# Designing a minibinder for a putative endonuclease

How can one small protein complement a surface that mixes oily side chains, charged groups and a long stretch of loop? The target, a putative endonuclease, poses this problem to a 75-residue minibinder with two helices and two short strands. All complexes here are modeled, so their contacts and binding outcomes are predictions, not measurements.

Target sequence: MYYAYIVASRSHNFYVGVTSDLMKRVWQHKEGIFEGYSKRYKCNRLVWFGAVLDAIAREKQLKGWSRVKKIGLIERQNPVWLDLSEGWGEEMVLPQQR

Starting binder: QSALELLELMQRRLERRIEQAERALSAPDFDEAQAGGGRRYTRASLERRLARLKKIRQILKEQSKEMKELEELLQ

This is the structural model for those sequences.
């Protein structure tokens, strides 16, 4: 199973990618291990994803879309551009839960 | 491996974070409720985080419903 995804900065710069392991890939974006646009503009907030059968075709399709069309895709379900991965990490530890 | 399994995992982790935030916000000593490492929040910032997590929960529920409906149509 493959996933197409969009990661964004807080200023709504964004990067389109595909992966077979969505959680690992988003973690890699957050650690800044990829050179290029996503690292330079800190595109590390998962704002959209979807399952795809043909990852190469879907990635080419999405990268060929205008900026406005990609924004429409994000905002259909995520109008505030929330980081959908925010609940994955353990940023807070409560004493009674340890 | 499947998209539904990924959504279930994301939803389970998200529910744990919501419960942790709600527990901290209702604790008699908010600062002690956050002790033990990890990021510390002000009450206001944790309330904002909780609101975001609840909105994400709704988005994931909608995606899960759409995925299940698609699977039923493909039978």
């Amino acid at each position: 199973m493959y996933y197409a995804y969009i990661v964004a900065s807080r200023s709504h710069n964004f990067y389109v990618g595909v992966t077979s392991d969505l959680m690992k890939r988003v973690w890699q974006h957050k650690e800044g291990i990829f050179e290029g646009y996503s690292k330079r503009y800190k595109c590390n907030r998962l704002v959209w994803f979807g399952a795809v059968l043909d990852a190469i075709a879907r990635e080419k399709q999405l990268k060929g879309w205008s900026r406005v069309k990609k924004i429409g895709l994000i905002e259909r379900q995520n109008p505030v551009w929330l980081d959908l991965s925010e609940g994955w990490g353990e940023e807070m530890v409560l004493p009674q839960q340890r | 491996q499947s998209a539904l399994e990924l959504l279930e995992l994301m939803q389970r982790r998200l529910e744990r974070r919501i419960e942790q935030a709600e527990r901290a916000l209702s604790a008699p000593d908010f600062d002690e409720a956050q002790a033990g490492g990890g990021r510390r929040y002000t009450r206001a910032s944790l309330e904002r985080r909780l609101a975001r997590l609840k909105k994400i929960r709704q988005i994931l529920k909608e995606q899960s419903k759409e995925m299940k409906e698609l699977e039923e149509l493909l039978q």

Each variant makes substitutions in the current lead, which at first is the starting binder.

## G38K, R52L and I59V

In the binder's second helix, Arg52 touches target Leu82 and forms a salt bridge with Glu86, while Ile59 rests against target Gln77, Asn78 and Leu84. Gly38, in the second strand, grazes target Glu91. What follows from G38K, R52L and I59V?

This variant is expected to be a much weaker binder and is dropped. Leu52 loses the salt bridge, Val59 reaches only target Leu84, and Lys38 finds no lasting partner. Lost charge pairing and thinner packing may both contribute.

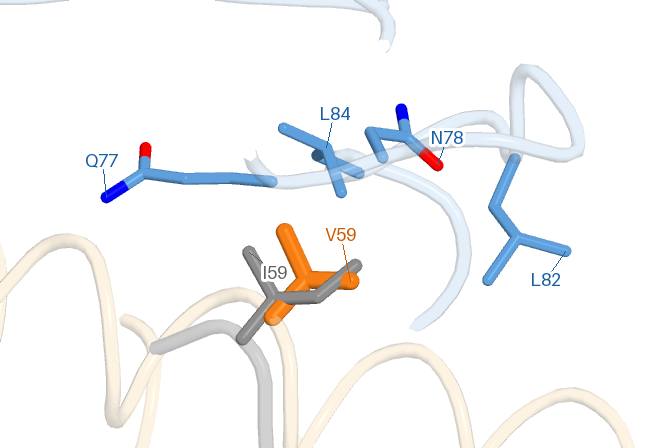
I59V beside target Gln77, Asn78 and Leu84, with the old side chain gray, the new one orange and target residues blue. Dashes in these pictures mark polar contacts in a single prediction; the discussion ignores those that don't recur across predictions.

## M10S, E32A and R52E

Binder Met10, in the first helix, lies against target Met23, Phe49 and Trp88. Loop residue Glu32 has no stable contact, and Arg52 pairs with target Glu86. How do M10S, E32A and R52E fare?

They are predicted to diminish binding sharply and are discarded. The binder shifts, with Ser10 hydrogen-bonding to target Trp88 but missing Met23 and Phe49. Losing that hydrophobic contact probably hurts, as may placing Glu52 near the like-charged target Glu86.

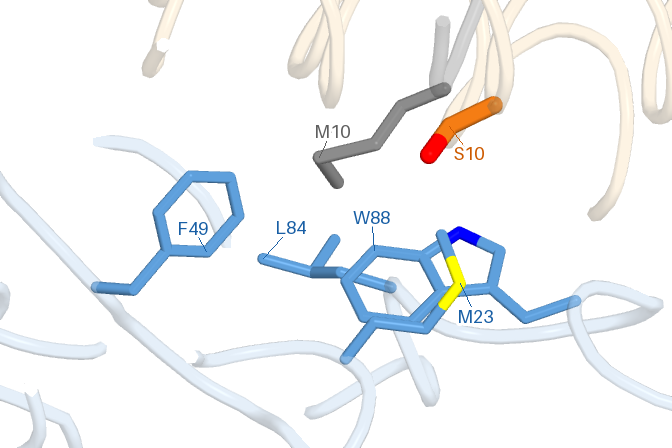
M10S among target Met23, Phe49 and Trp88.

## Q20E, Q34V and G36A

Gln20 in the binder's first helix touches target Leu94, Gln34 in its first strand touches target Met92, and Gly36 in a loop brushes target Val93. What do Q20E, Q34V and G36A do?

Together they are expected to enhance affinity, and the variant becomes the current lead. Glu20 hydrogen-bonds to the backbone of target Met92, while Val34 and Ala36 bond backbone to backbone with target Val93 and Glu91, respectively. This strand-like pairing plausibly secures the target's loop, though no single substitution can be credited.

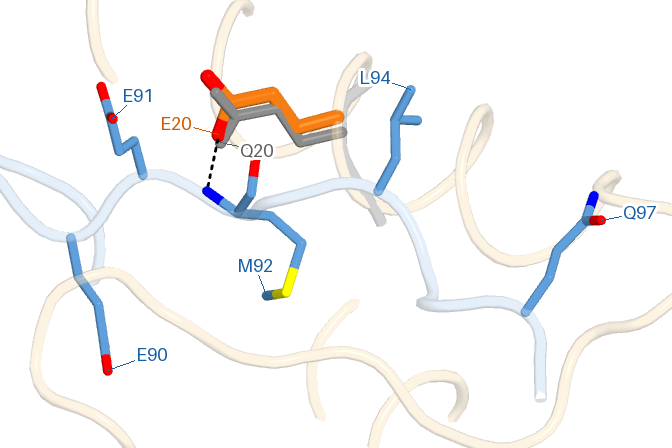
Q20E near target Glu91, Met92 and Leu94.

## R49K and I59K

Arg49, in the binder's second helix, pairs with target Glu86 and Glu90 and bonds to the latter's backbone. Ile59 still meets target Gln77, Asn78 and Leu84. What if both become lysine?

A large drop in affinity is predicted, so the current lead stands. Lys49 keeps the salt bridges without the backbone bond, and Lys59 only skims target Gln77 and Leu84. A charged, flexible chain probably replaces isoleucine's packing poorly.

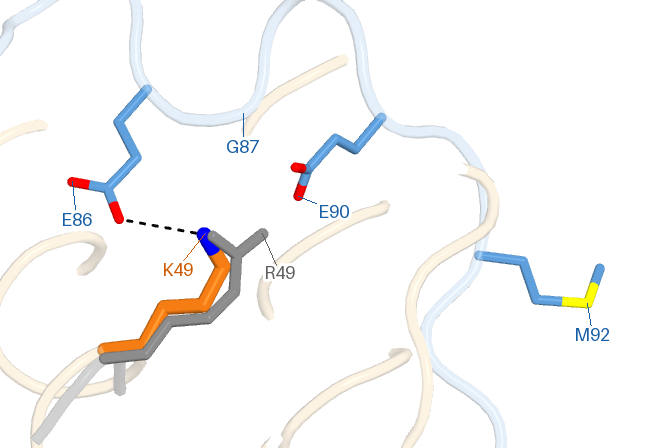
R49K with target Glu86 and Glu90.

## M67Q

Binder Met67, late in the second helix, makes only glancing contact with target Ala51. Does M67Q matter?

It is predicted to boost binding and is carried forward. Gln67 has no persistent target partner, and some contacts elsewhere disappear, so the contacts do not explain the gain. A polar side chain may simply suit this peripheral position.

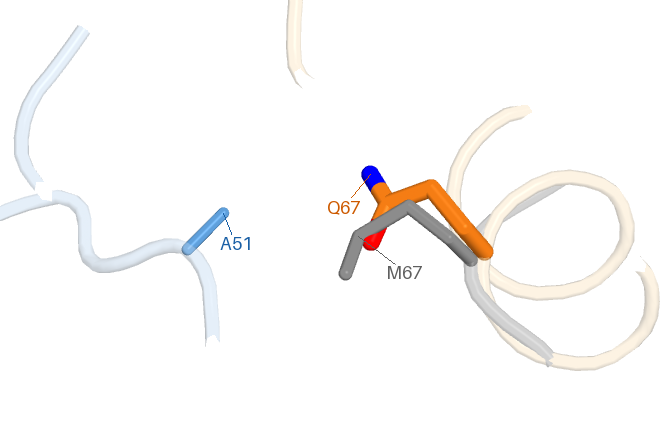
M67Q near target Ala51.

## R13V and A35S

Arg13, in the binder's first helix, leans on target Trp88 and bonds to its backbone. Ala35, in the first strand, touches target Glu90. What comes of R13V and A35S?

The result is a better predicted binder, which takes over as the current lead. Val13 and Ser35 keep the same packing partners, and binder Arg49 regains its salt bridge and backbone bond to target Glu90. These gains may outweigh the lost hydrogen bond to target Trp88.

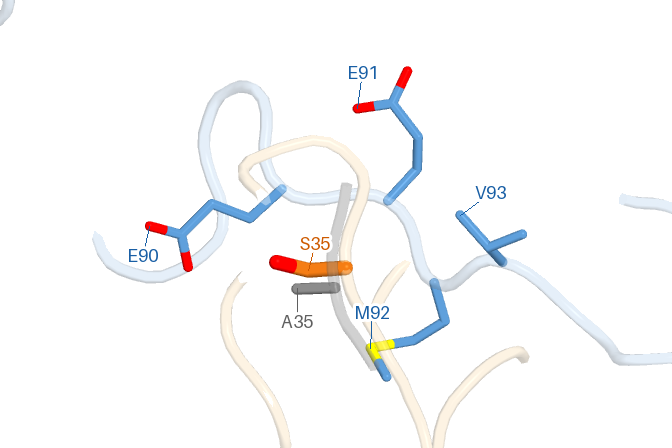
A35S alongside target Glu90, Glu91 and Met92.

## R39Q and Y41R

On the binder's second strand, Arg39 forms a salt bridge with target Glu90, and Tyr41 lies against target Met92. How does binding respond to R39Q and Y41R?

The pair is expected to reduce affinity and is not kept. Neither new residue holds the target, and binder Glu20 and Val34 lose their bonds to its backbone. The original side chains thus seem to support the neighboring loop contacts.

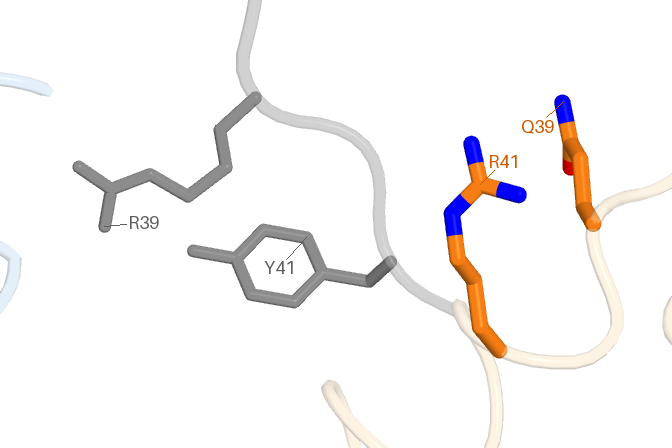
Y41R and R39Q, with the old binder overlaid on the new pose and no target residue close enough to draw.

## R17F and I56F

Binder Arg17, in the first helix, contacts target Gly87 and Glu91, while Ile56, in the second, meets target Leu82 and Leu84. What happens with phenylalanine at both positions?

Predicted binding falls steeply, and the variant is set aside. It cannot be placed reliably on the target, so its contacts are unknown. Crowding by the rigid rings is only a possibility.

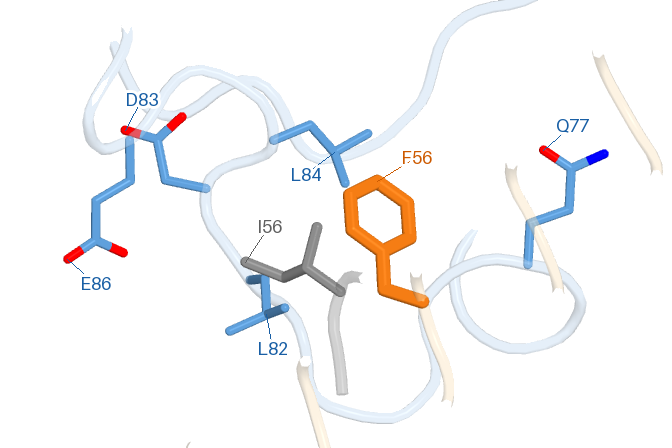
I56F with target Leu82, Leu84 and Glu86.

## L6M and A33L

Leu6, in the binder's first helix, nestles among target Tyr3, Leu22 and Met23. Ala33, in the first strand, scarcely reaches target Met92. What is the effect of L6M and A33L?

This is a poorer predicted binder, leaving the current lead in place. Leu33 gains packing against target Met92 and Val93, but Met6 loses target Met23, and binder Arg49 loses its backbone bond to target Glu90. The losses apparently outweigh the gain.

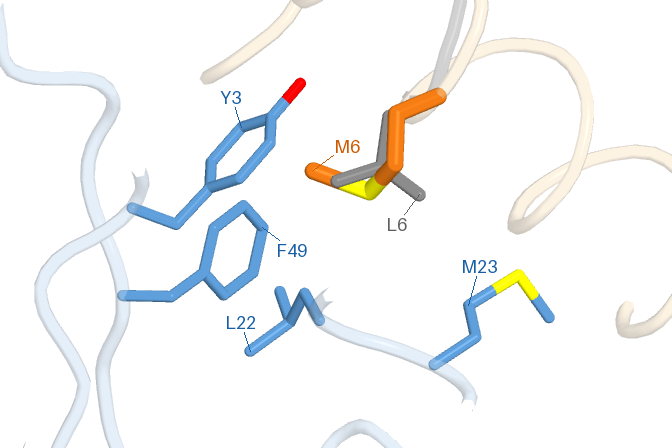
L6M among target Tyr3, Leu22 and Met23.

## K55I, I59Q and L60M

Along the binder's second helix, Lys55 touches target Leu82, Ile59 spans target Gln77, Asn78 and Leu84, and Leu60 meets target Phe49. Where do K55I, I59Q and L60M lead?

They are predicted to diminish binding and are left behind. Ile55 and Met60 retain their partners, whereas Gln59 loses target Asn78. A polar side chain at position 59 is a plausible cause, though it is not tested alone.

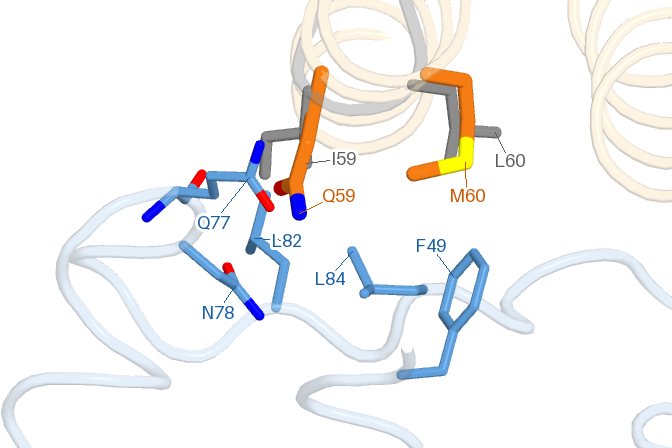
I59Q and L60M near target Phe49, Gln77, Asn78 and Leu84.

## V34R and S35T

In the binder's first strand, Val34 pairs with the backbone of target Val93, and Ser35 touches target Glu90. What do V34R and S35T change?

Expected affinity stays about the same, and the current lead is retained. Both contacts survive. Position 34 binds through its backbone, which may explain why such different side chains serve.

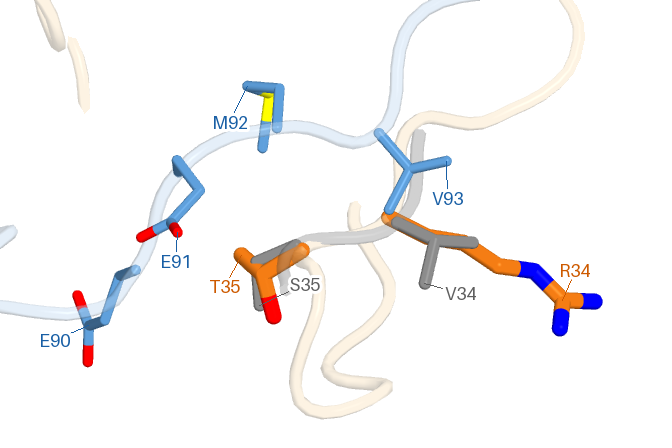
V34R and S35T beside target Glu90, Met92 and Val93.

## E62D and Q63R

In the binder's second helix, Glu62 grazes target Gln77, and Gln63 rests on target Phe49. How does a variant with E62D and Q63R compare?

It is predicted to bind about equally well and is not adopted. Asp62 remains marginal, while Arg63 bonds to the backbone of target Phe49 and touches Gln77. Binder Leu60 loses target Phe49, perhaps offsetting those gains.

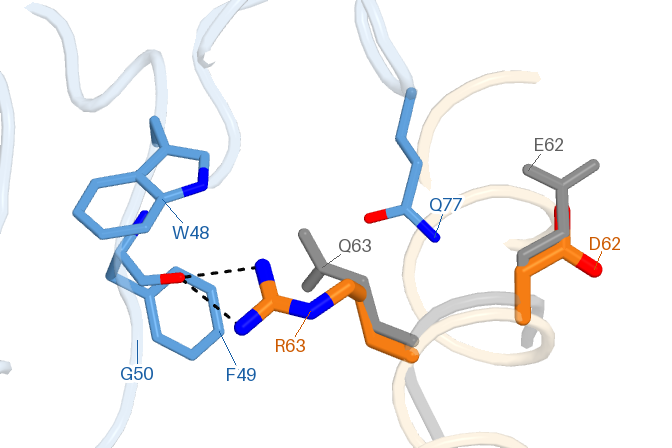
E62D and Q63R near target Phe49 and Gln77.

## R17I

Binder Arg17 reaches from the first helix to target Gly87 and Glu91. What does R17I do by itself?

The substitution is expected to reduce affinity and is rejected. Ile17 keeps only target Gly87, binder Val13 loses target Trp88, and binder Arg49 loses its backbone bond to target Glu90. Arginine's length and positive charge probably suit this acidic loop better.

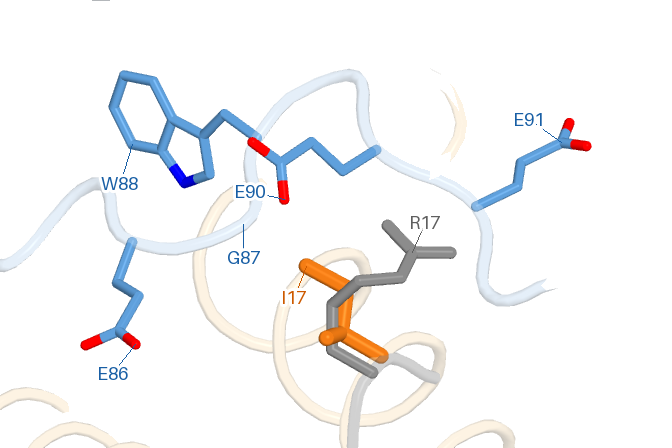
R17I with target Gly87, Trp88 and Glu91.

## Q63T

Gln63, in the binder's second helix, sits against target Phe49. What if it becomes the shorter threonine?

Predicted binding is essentially unchanged, so Gln63 stays. Thr63 only brushes target Phe49 and Gln77, and binder Glu66 loses its hydrogen bond to the latter. These contacts appear to contribute little.

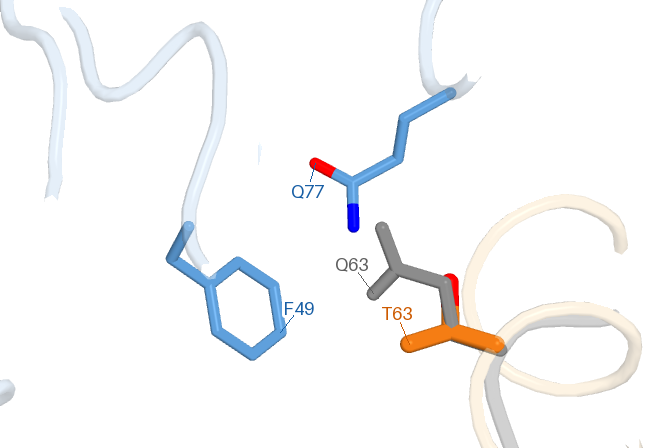
Q63T beside target Phe49 and Gln77.

## E20L and I59L

Binder Glu20 touches target Glu91 and Met92 and bonds to the latter's backbone. On the other helix, Ile59 contacts target Gln77, Asn78 and Leu84. How does leucine fare at both positions?

A much weaker binder is expected, and the current lead holds. Leu20 still touches target Met92, but its side chain cannot hydrogen-bond, and Leu59 loses target Gln77. The missing bond, the altered branching or both could be responsible.

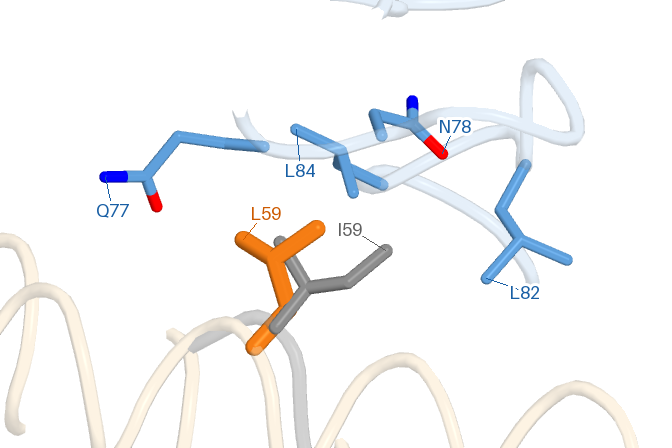
I59L among target Gln77, Asn78 and Leu84.

## L9M, M10W and R17Y

In the binder's first helix, Leu9 touches target Met23, Met10 meets target Phe49 and Trp88, and Arg17 contacts target Gly87 and Glu91. What results from L9M, M10W and R17Y?

They are predicted to diminish binding greatly and are not kept. Met9 retains its partner, Trp10 adds target Leu46 and Leu84, and Tyr17 bonds to the backbones of target Gly87 and Glu90. However, binder Ser2, Leu6 and Val13 lose target Tyr3, Leu22 and Trp88, respectively. The bulky rings may gain their contacts by unseating the helix.

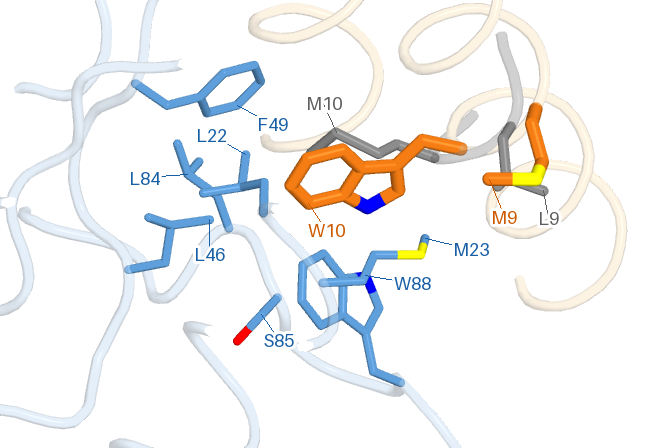
M10W and L9M near target Met23, Phe49, Leu84 and Trp88.

## What this target wants

The best design carries R13V, Q20E, Q34V, A35S, G36A and M67Q. It is expected to be a far stronger binder than the starting design, and its interface is modeled with confidence.

Best sequence: QSALELLELMQRVLERRIEEAERALSAPDFDEAVSAGGRRYTRASLERRLARLKKIRQILKEQSKEQKELEELLQ

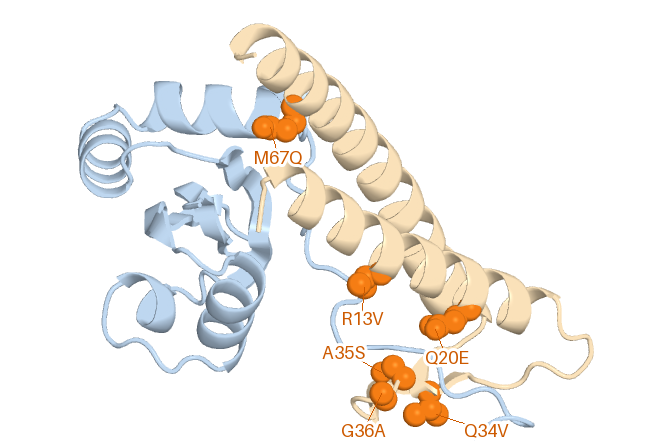
The whole final complex, with the target pale blue, the binder pale orange and side chains that differ from the start as orange spheres.

The predictions favor moderately sized hydrophobic side chains on the helices. Binder Leu6 and Met10 cover target Tyr3, Leu22, Met23, Phe49 and Trp88, while binder Ile56 and Ile59 meet the patch around target Leu84. Every variant replacing Ile59 has lower predicted affinity, although each also carries other substitutions.

Along the target's acidic loop, they favor backbone hydrogen bonds supported by positive charge. Binder Glu20, Val34 and Ala36 bond to the target's backbone, binder Tyr41 covers target Met92, and binder Arg17, Arg39, Arg49 and Arg52 meet the target's glutamates. Of these arginines, only Arg17 is tested alone. Binder Val13 and Ser35 are favored as a pair, and glutamine is preferred to methionine at position 67. The side chains at binder positions 34, 35, 62 and 63 allow some variation.

The predictions argue against removing those arginines, adding bulky rings at binder positions 10, 17 and 56, or giving up the packing of Met10 and the hydrogen bond of Glu20.